Client: A tyrosine on a helix of my target, the ribonuclease VapC from Cyanobacteriota, sits beside a patch of phenylalanines and leucines. I have a 94-residue minibinder designed for that site.

Target sequence: MYLLDTNVCIALMKGDRRAALQFNRVFPQCYTTSIVVAELYKGVFGSQQIQRNLQALEELTTYLTVESFDLTAAEEFGRIQAELKQLGRPTGEIDALIAAVARSRSAILVTNNTRHFENIAHLQLEDWLKL

Starting binder: SRSMKDELILAFIFNLRAAGFRVEDLKDPDPHEFSLVISNADGEEIGIAHATARDGRLDVELSDGGEGFAPMTDDERAAIREVIEIMEVAVAAQ

Predicted complex (target, then binder):
Amino acid sequence: MYLLDTNVCIALMKGDRRAALQFNRVFPQCYTTSIVVAELYKGVFGSQQIQRNLQALEELTTYLTVESFDLTAAEEFGRIQAELKQLGRPTGEIDALIAAVARSRSAILVTNNTRHFENIAHLQLEDWLKL
Amino acid sequence: SRSMKDELILAFIFNLRAAGFRVEDLKDPDPHEFSLVISNADGEEIGIAHATARDGRLDVELSDGGEGFAPMTDDERAAIREVIEIMEVAVAAQ
Repeated sequence: MYLLDTNVCIALMKGDRRAALQFNRVFPQCYTTSIVVAELYKGVFGSQQIQRNLQALEELTTYLTVESFDLTAAEEFGRIQAELKQLGRPTGEIDALIAAVARSRSAILVTNNTRHFENIAHLQLEDWLKL
Repeated sequence: SRSMKDELILAFIFNLRAAGFRVEDLKDPDPHEFSLVISNADGEEIGIAHATARDGRLDVELSDGGEGFAPMTDDERAAIREVIEIMEVAVAAQ
């Protein structure tokens, strides 16, 4: 199972060939989370082309599974934040929420920002936007 | 969880966009069939891909769409055919 982060979803919606090639390799095993979709909506309603971008997001959520942030992910978020505090390596709260969903489901987190997640133990990462 | 059909439609959308096309799903209710209207970069509709995905096989028929559609150029047809072949191989590898 592959959890797509916000930047990867944006790249796919914009027709990034590298991301499309990797999506072909792993479907039908892809999903995203409601936290990522929240970030995508934030981008849509802050943009110059709300209707166009809303249509693209609606298309994405029509076909891609969106997993809710549930109680299992909430517990995992607490564990991740405690682990990072012990390391002295804080991560942004949104990144920690996304990581919690991925780790709670033993999913591979697909992100081009691997440095944001590298200090989180037991989290598998893939970067689809590298050459 | 989404069906194999849904993720396959999404894969077509992503790959056709990467090739410079715009795509609209006609939302066929059959769980094994879908049809995609394909437009050029200018937004002119140029053709329809009719797909059947069953028993680990994907079969796609590409047509020019007929009356009301802009002509599909040889280069556009070749690019769309390349995406179709990529997707047929990807489905067979499942």

Consultant: Every structure and outcome here comes from computation, with nothing measured. The binder lays its first helix across that tyrosine, Tyr63, and the target's Phe23 and Phe27. Its two ends, first strand and second helix add further contacts.

Client: The first round is F14Q, in the first helix. How does it fare?

Consultant: It ranks far lower. Binder Phe14 rests against target Leu12, Phe23 and Leu60, and with glutamine no reliable complex is predicted. A polar amide probably suits that greasy patch poorly.

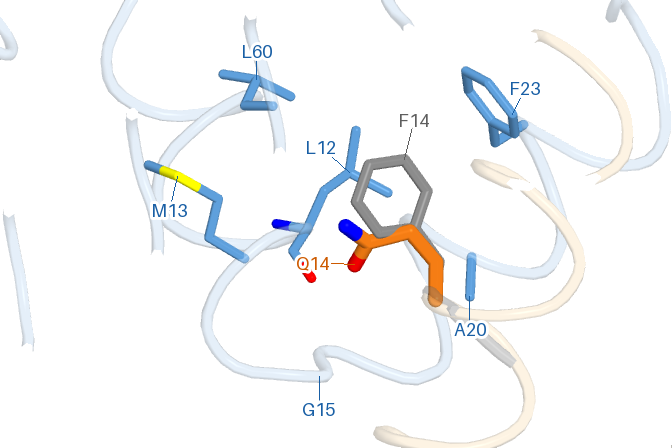
F14Q laid onto the earlier pose, with the old side chain gray, the new one orange, and target residues including Leu12, Phe23 and Leu60 blue. In every panel, a dashed line is a polar contact in that particular model; the text counts only contacts that most of the models share.

Client: What about D6L, earlier in that helix?

Consultant: It is predicted to be harmless, but no improvement, so the start remains the incumbent. Leucine leans on target Tyr63 as aspartate did, suggesting the charge is dispensable. Added contacts elsewhere, with target Phe27, Pro28 and Cys30, bring no evident benefit.

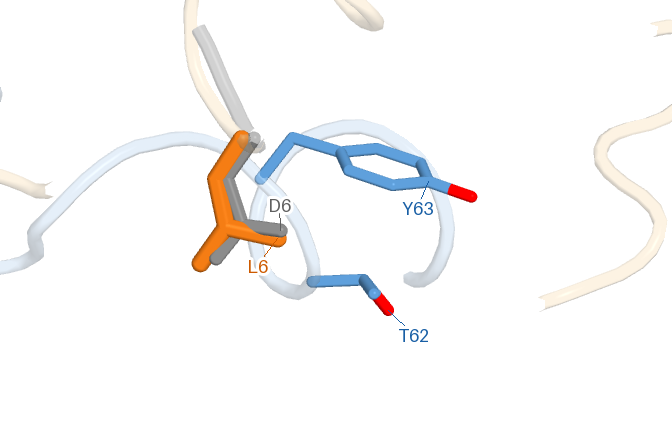
D6L beside target Thr62 and Tyr63.

Client: And L10K, one turn along?

Consultant: That is expected to hurt badly. Binder Leu10 nestles among target Phe23, Tyr63 and Leu64, while the lysine variant cannot be placed with confidence. Burying a charge among those side chains is the likely cost.

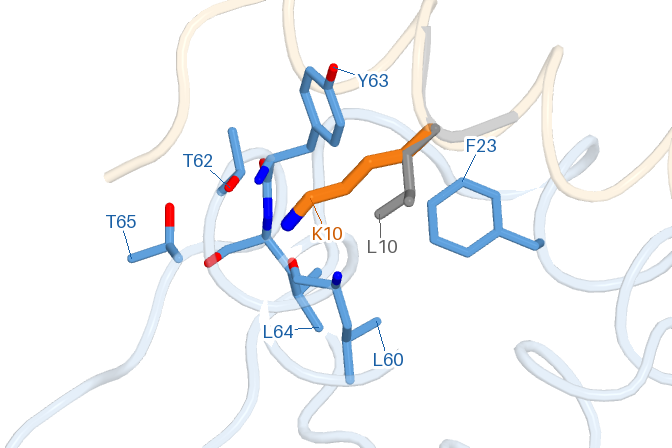
L10K overlaid on the earlier pose, near target Phe23, Tyr63 and Leu64.

Client: How does A18N+V23F do, changing the first helix and first strand?

Consultant: It ranks far worse, with no dependable pose. Binder Ala18 lies against target Gly15 and Arg17, with a backbone hydrogen bond to the latter; binder Val23 has no consistent target contact. Both edits add bulk, but this round cannot separate their effects.

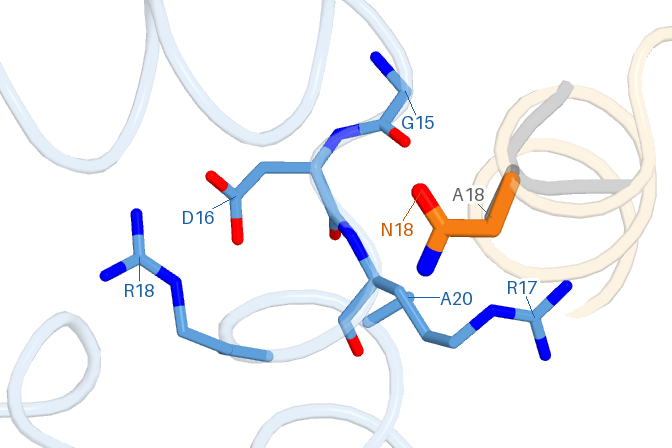
A18N superimposed on the earlier pose, by target Gly15, Asp16 and Arg17.

Client: What of E7G+M87Y, in the first and second helices?

Consultant: The pair is predicted to be very harmful. Binder Glu7 sat against target Pro28, whereas glycine only grazes target Phe23 and Phe27. Tyr87 keeps methionine's contact with target Asn24 and adds a hydrogen bond, but binder Ala90 and Gln94 lose their contacts with target Phe27. Glycine may loosen the helix, though neither edit is isolated.

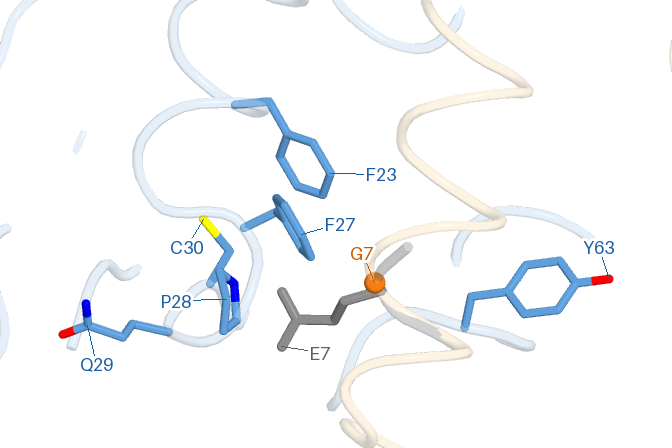
E7G with target Phe23, Phe27 and Pro28.

Client: And D25E+A90S, in the first strand and second helix?

Consultant: Together they rank far lower, leaving the binder's placement uncertain. Binder Asp25 touches and hydrogen-bonds to target Tyr63, and binder Ala90 meets target Phe27. A longer acid could misalign the bond, or serine could suit the ring poorly; either may be responsible.

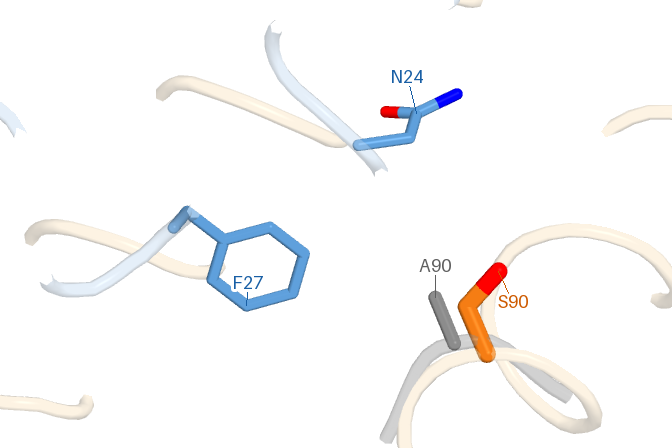
A90S laid onto the earlier pose, beside target Asn24 and Phe27.

Client: What does A18Q do alone?

Consultant: It ranks far worse, and no convincing complex forms in the model. Alanine's close approach to target Gly15 and Arg17 probably leaves little room for a larger side chain, which would also fit the asparagine variant.

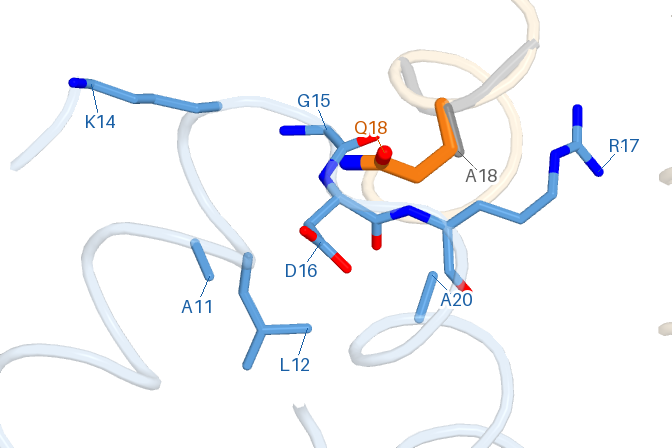
A18Q overlaid on the earlier pose, near target Gly15, Arg17 and Ala20.

Client: How about N15T, in the first helix?

Consultant: The ranking hardly moves, so the start is still the incumbent. Threonine's hydroxyl can hydrogen-bond as asparagine's amide does, and the link to target Asn24 persists. Binder Ile13 loses target Tyr63 and binder Phe14 loses target Leu60, at no apparent cost.

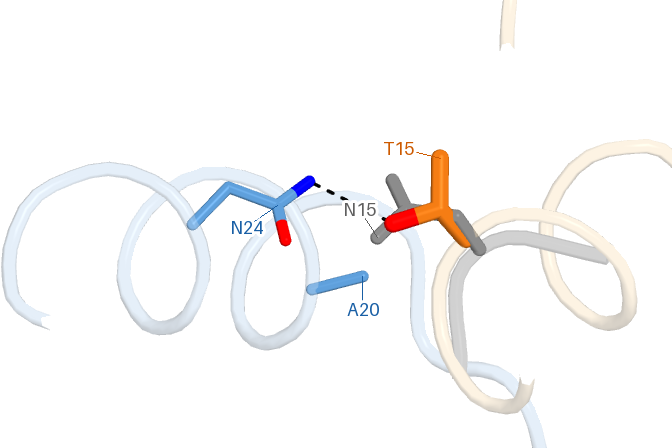
N15T beside target Ala20 and Asn24.

Client: What happens with R2K, in the opening loop?

Consultant: It ranks higher and becomes the incumbent. Arginine hydrogen-bonded to the backbone of target Thr61 and Thr62. Lysine drops the Thr61 bond, keeps target Thr62, Tyr63 and Thr65, and adds Leu64. Binder Leu10 also reaches target Leu60. These modest shifts do not clearly explain the gain.

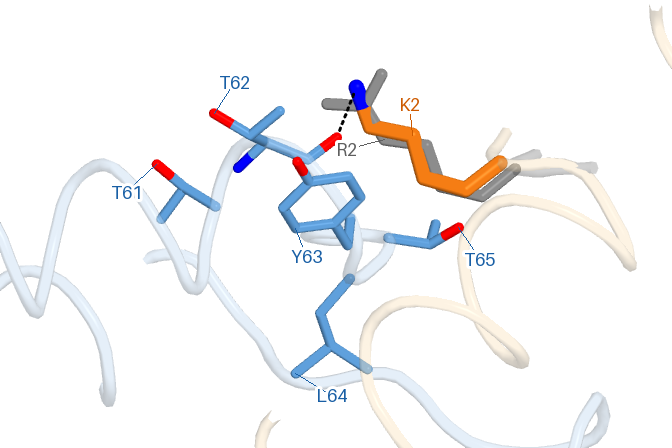
R2K along target Thr61 through Thr65.

Client: On that design, how does L8H+F14M fare, both in the first helix?

Consultant: It is expected to hurt greatly. Histidine stays on target Phe27 as leucine did, but methionine keeps only target Leu12, losing Phe23 and Leu60. Binder Met4 also leaves target Phe27 and Pro28, and binder Lys2 trades its backbone bond with target Thr65 for one to Thr61. The missing aromatic ring is a plausible cause, though histidine may contribute.

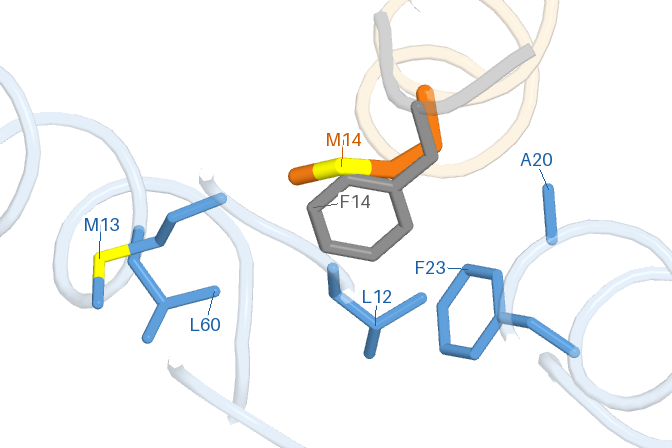
F14M with target Leu12, Phe23 and Leu60.

Client: And F14W?

Consultant: It ranks about level, and the incumbent keeps phenylalanine. Tryptophan covers the same target Leu12, Phe23 and Leu60, although binder Leu10 loses the latter two. Set beside glutamine and methionine, this suggests the patch prefers a large aromatic side chain.

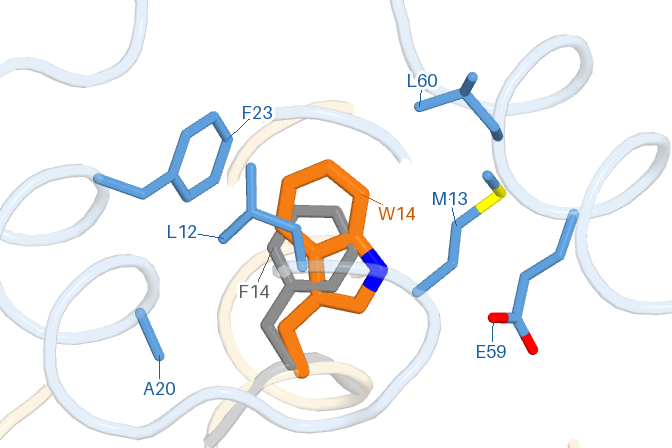
F14W among target Leu12, Phe23 and Leu60.

Client: What does L10K do with Lys2 in the binder?

Consultant: Again it ranks far lower, without a trustworthy pose. The incumbent's Leu10 touches target Phe23, Leu60, Tyr63 and Leu64, surroundings that presumably offer little compensation for stripping water from a charge.

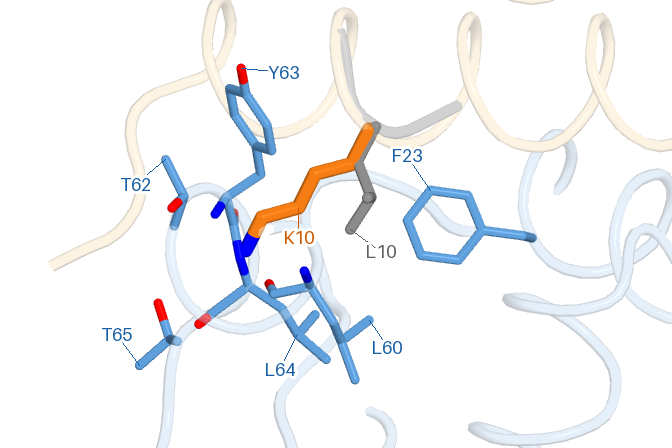
L10K superimposed on the earlier pose, by target Phe23, Leu60, Tyr63 and Leu64.

Client: How about V23A, in the first strand?

Consultant: It is predicted to be helpful and is carried forward. Valine had no lasting target contact, and alanine merely brushes target Glu59. Elsewhere, binder Gln94 gains a hydrogen bond to the backbone of target Asn24. A smaller residue might let the binder settle differently, but the contacts leave the reason unclear.

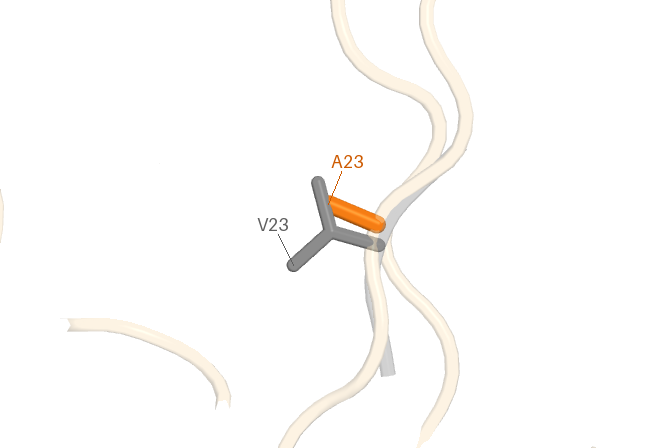
V23A, with no target residue near enough to draw.

Client: And E7R+L8I, neighbors in the first helix?

Consultant: The pair ranks better, making a new incumbent. In the previous one, binder Glu7 touched target Phe27, Pro28 and Cys30, bonding to the Cys30 backbone. Arginine keeps Phe27 and Pro28 and hydrogen-bonds instead to the Pro28 backbone and target Thr65. Isoleucine, like leucine, rests on Phe27.

Binder Phe14 gains target Met13, and binder Gln94 gains target Arg25 and Phe27. Meanwhile binder Met4 and Met87 leave Phe27, and binder Arg17 loses its salt bridge to target Glu59. Arginine's reach and hydrogen-bond donors may suit this edge, but neither edit can take sole credit.

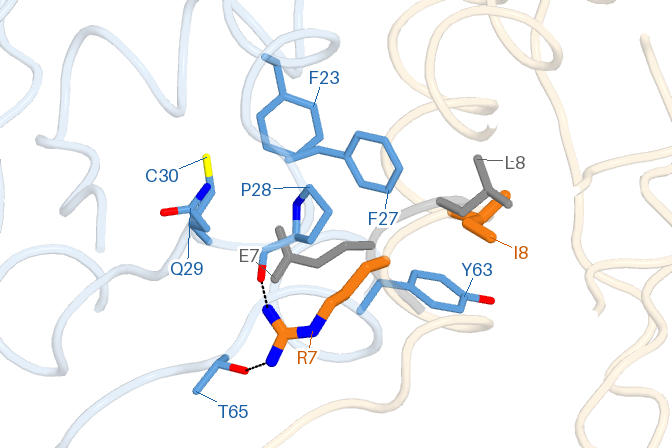
E7R+L8I near target Phe27, Pro28, Cys30 and Thr65.

Client: What does N15A do?

Consultant: It is predicted to be harmless, though the incumbent stays. Alanine cannot make asparagine's hydrogen bond and scarcely reaches target Asn24. Some nearby packing disappears, while binder Arg17 regains target Glu59 and binder Lys27 bonds to target Tyr63. The Asn24 bond seems dispensable, or its loss is offset.

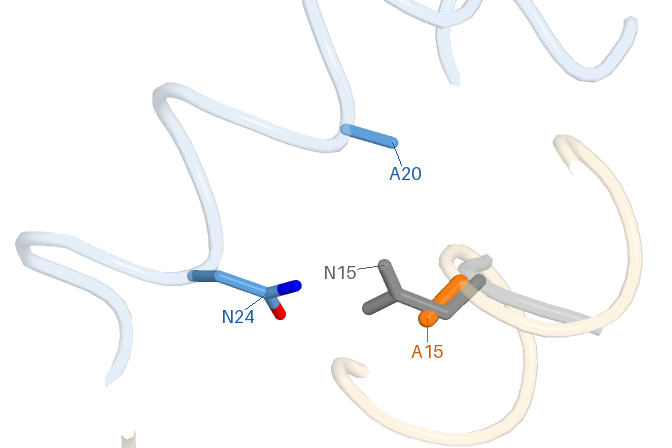
N15A beside target Ala20 and Asn24.

Client: And I9V, also in the first helix?

Consultant: That ranks much the same and is not kept. Valine, one carbon smaller, still meets target Tyr63, although binder Ile13 slips off that ring. Either branched side chain appears adequate.

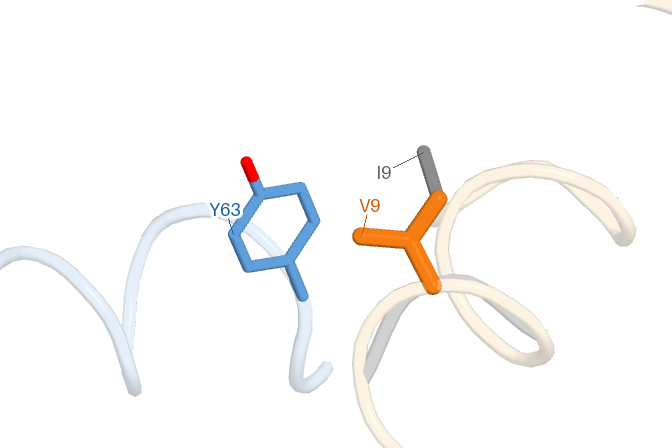
I9V next to target Tyr63.

Client: How does K2R fare, restoring the starting residue?

Consultant: It is expected neither to help nor to hurt, so lysine stays. Arginine retains the contacts from target Thr62 through Thr65 and adds the bond to the Thr61 backbone. Lysine's earlier advantage therefore seems to depend on the rest of the design.

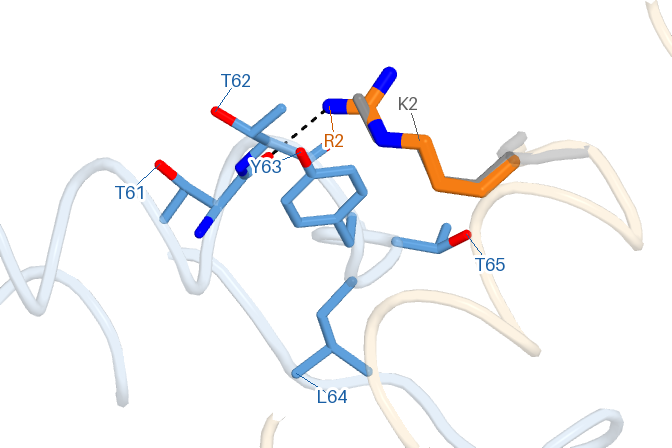
K2R along target Thr61 through Thr65.

Client: What about I13Y, midway along the first helix?

Consultant: The rank is essentially unchanged, and isoleucine remains. It touches target Glu59 and Tyr63, whereas tyrosine keeps only Glu59. Binder Lys27 gains a bond to target Tyr63 and binder Ala90 meets target Asn24, perhaps compensating.

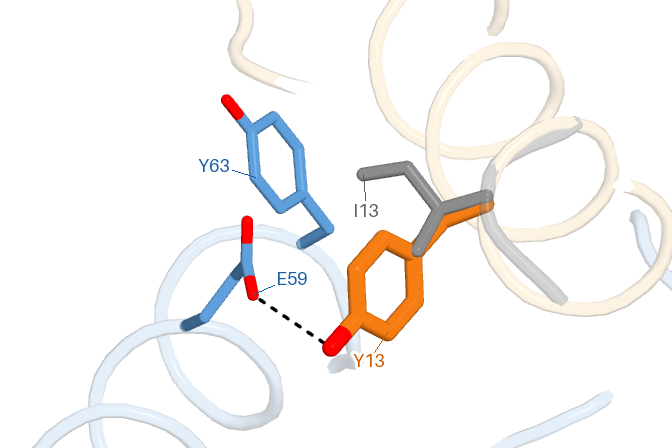
I13Y with target Glu59 and Tyr63.

Client: Which design ranks best overall?

Consultant: The incumbent carrying R2K+E7R+L8I+V23A. It ranks far higher than the start, and its interface is predicted with confidence.

Final binder: SKSMKDRIILAFIFNLRAAGFRAEDLKDPDPHEFSLVISNADGEEIGIAHATARDGRLDVELSDGGEGFAPMTDDERAAIREVIEIMEVAVAAQ

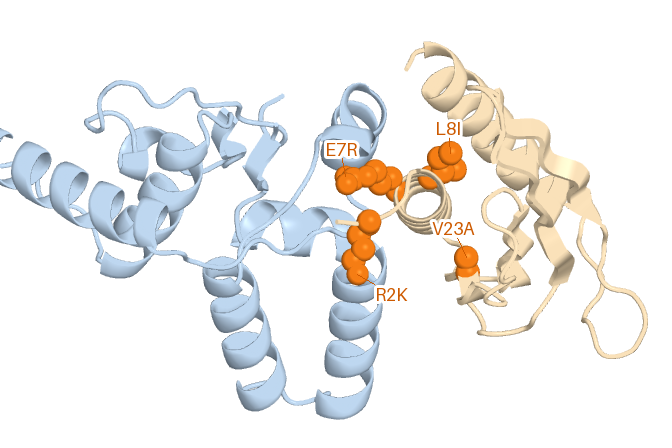
The whole final complex, with the target pale blue, the binder pale orange, and side chains that differ from the start as orange spheres.

Client: So what does this target want from a binder?

Consultant: The predictions favor a helix with a hydrophobic center: binder Leu10 against target Phe23, Tyr63 and Leu64, and phenylalanine or tryptophan at binder position 14 over target Leu12, Phe23 and Leu60. They also favor small alanines at binder position 18, beside target Gly15, and at 23 in the strand.

Around that center, they favor lysine or arginine at binder position 2, along target Thr62 through Thr65, and binder Arg7 paired with Ile8 near target Phe27 and Pro28. Binder Asp25 keeps its bond to target Tyr63, though its importance is never isolated. Binder positions 6, 9, 13 and 15 tolerate the substitutions tried.

The predictions argue against a charge like lysine's at 10, a polar amide at 14 and extra bulk at 18. They also disfavor A18N+V23F, E7G+M87Y, D25E+A90S and L8H+F14M as pairs, without showing how much each edit contributes.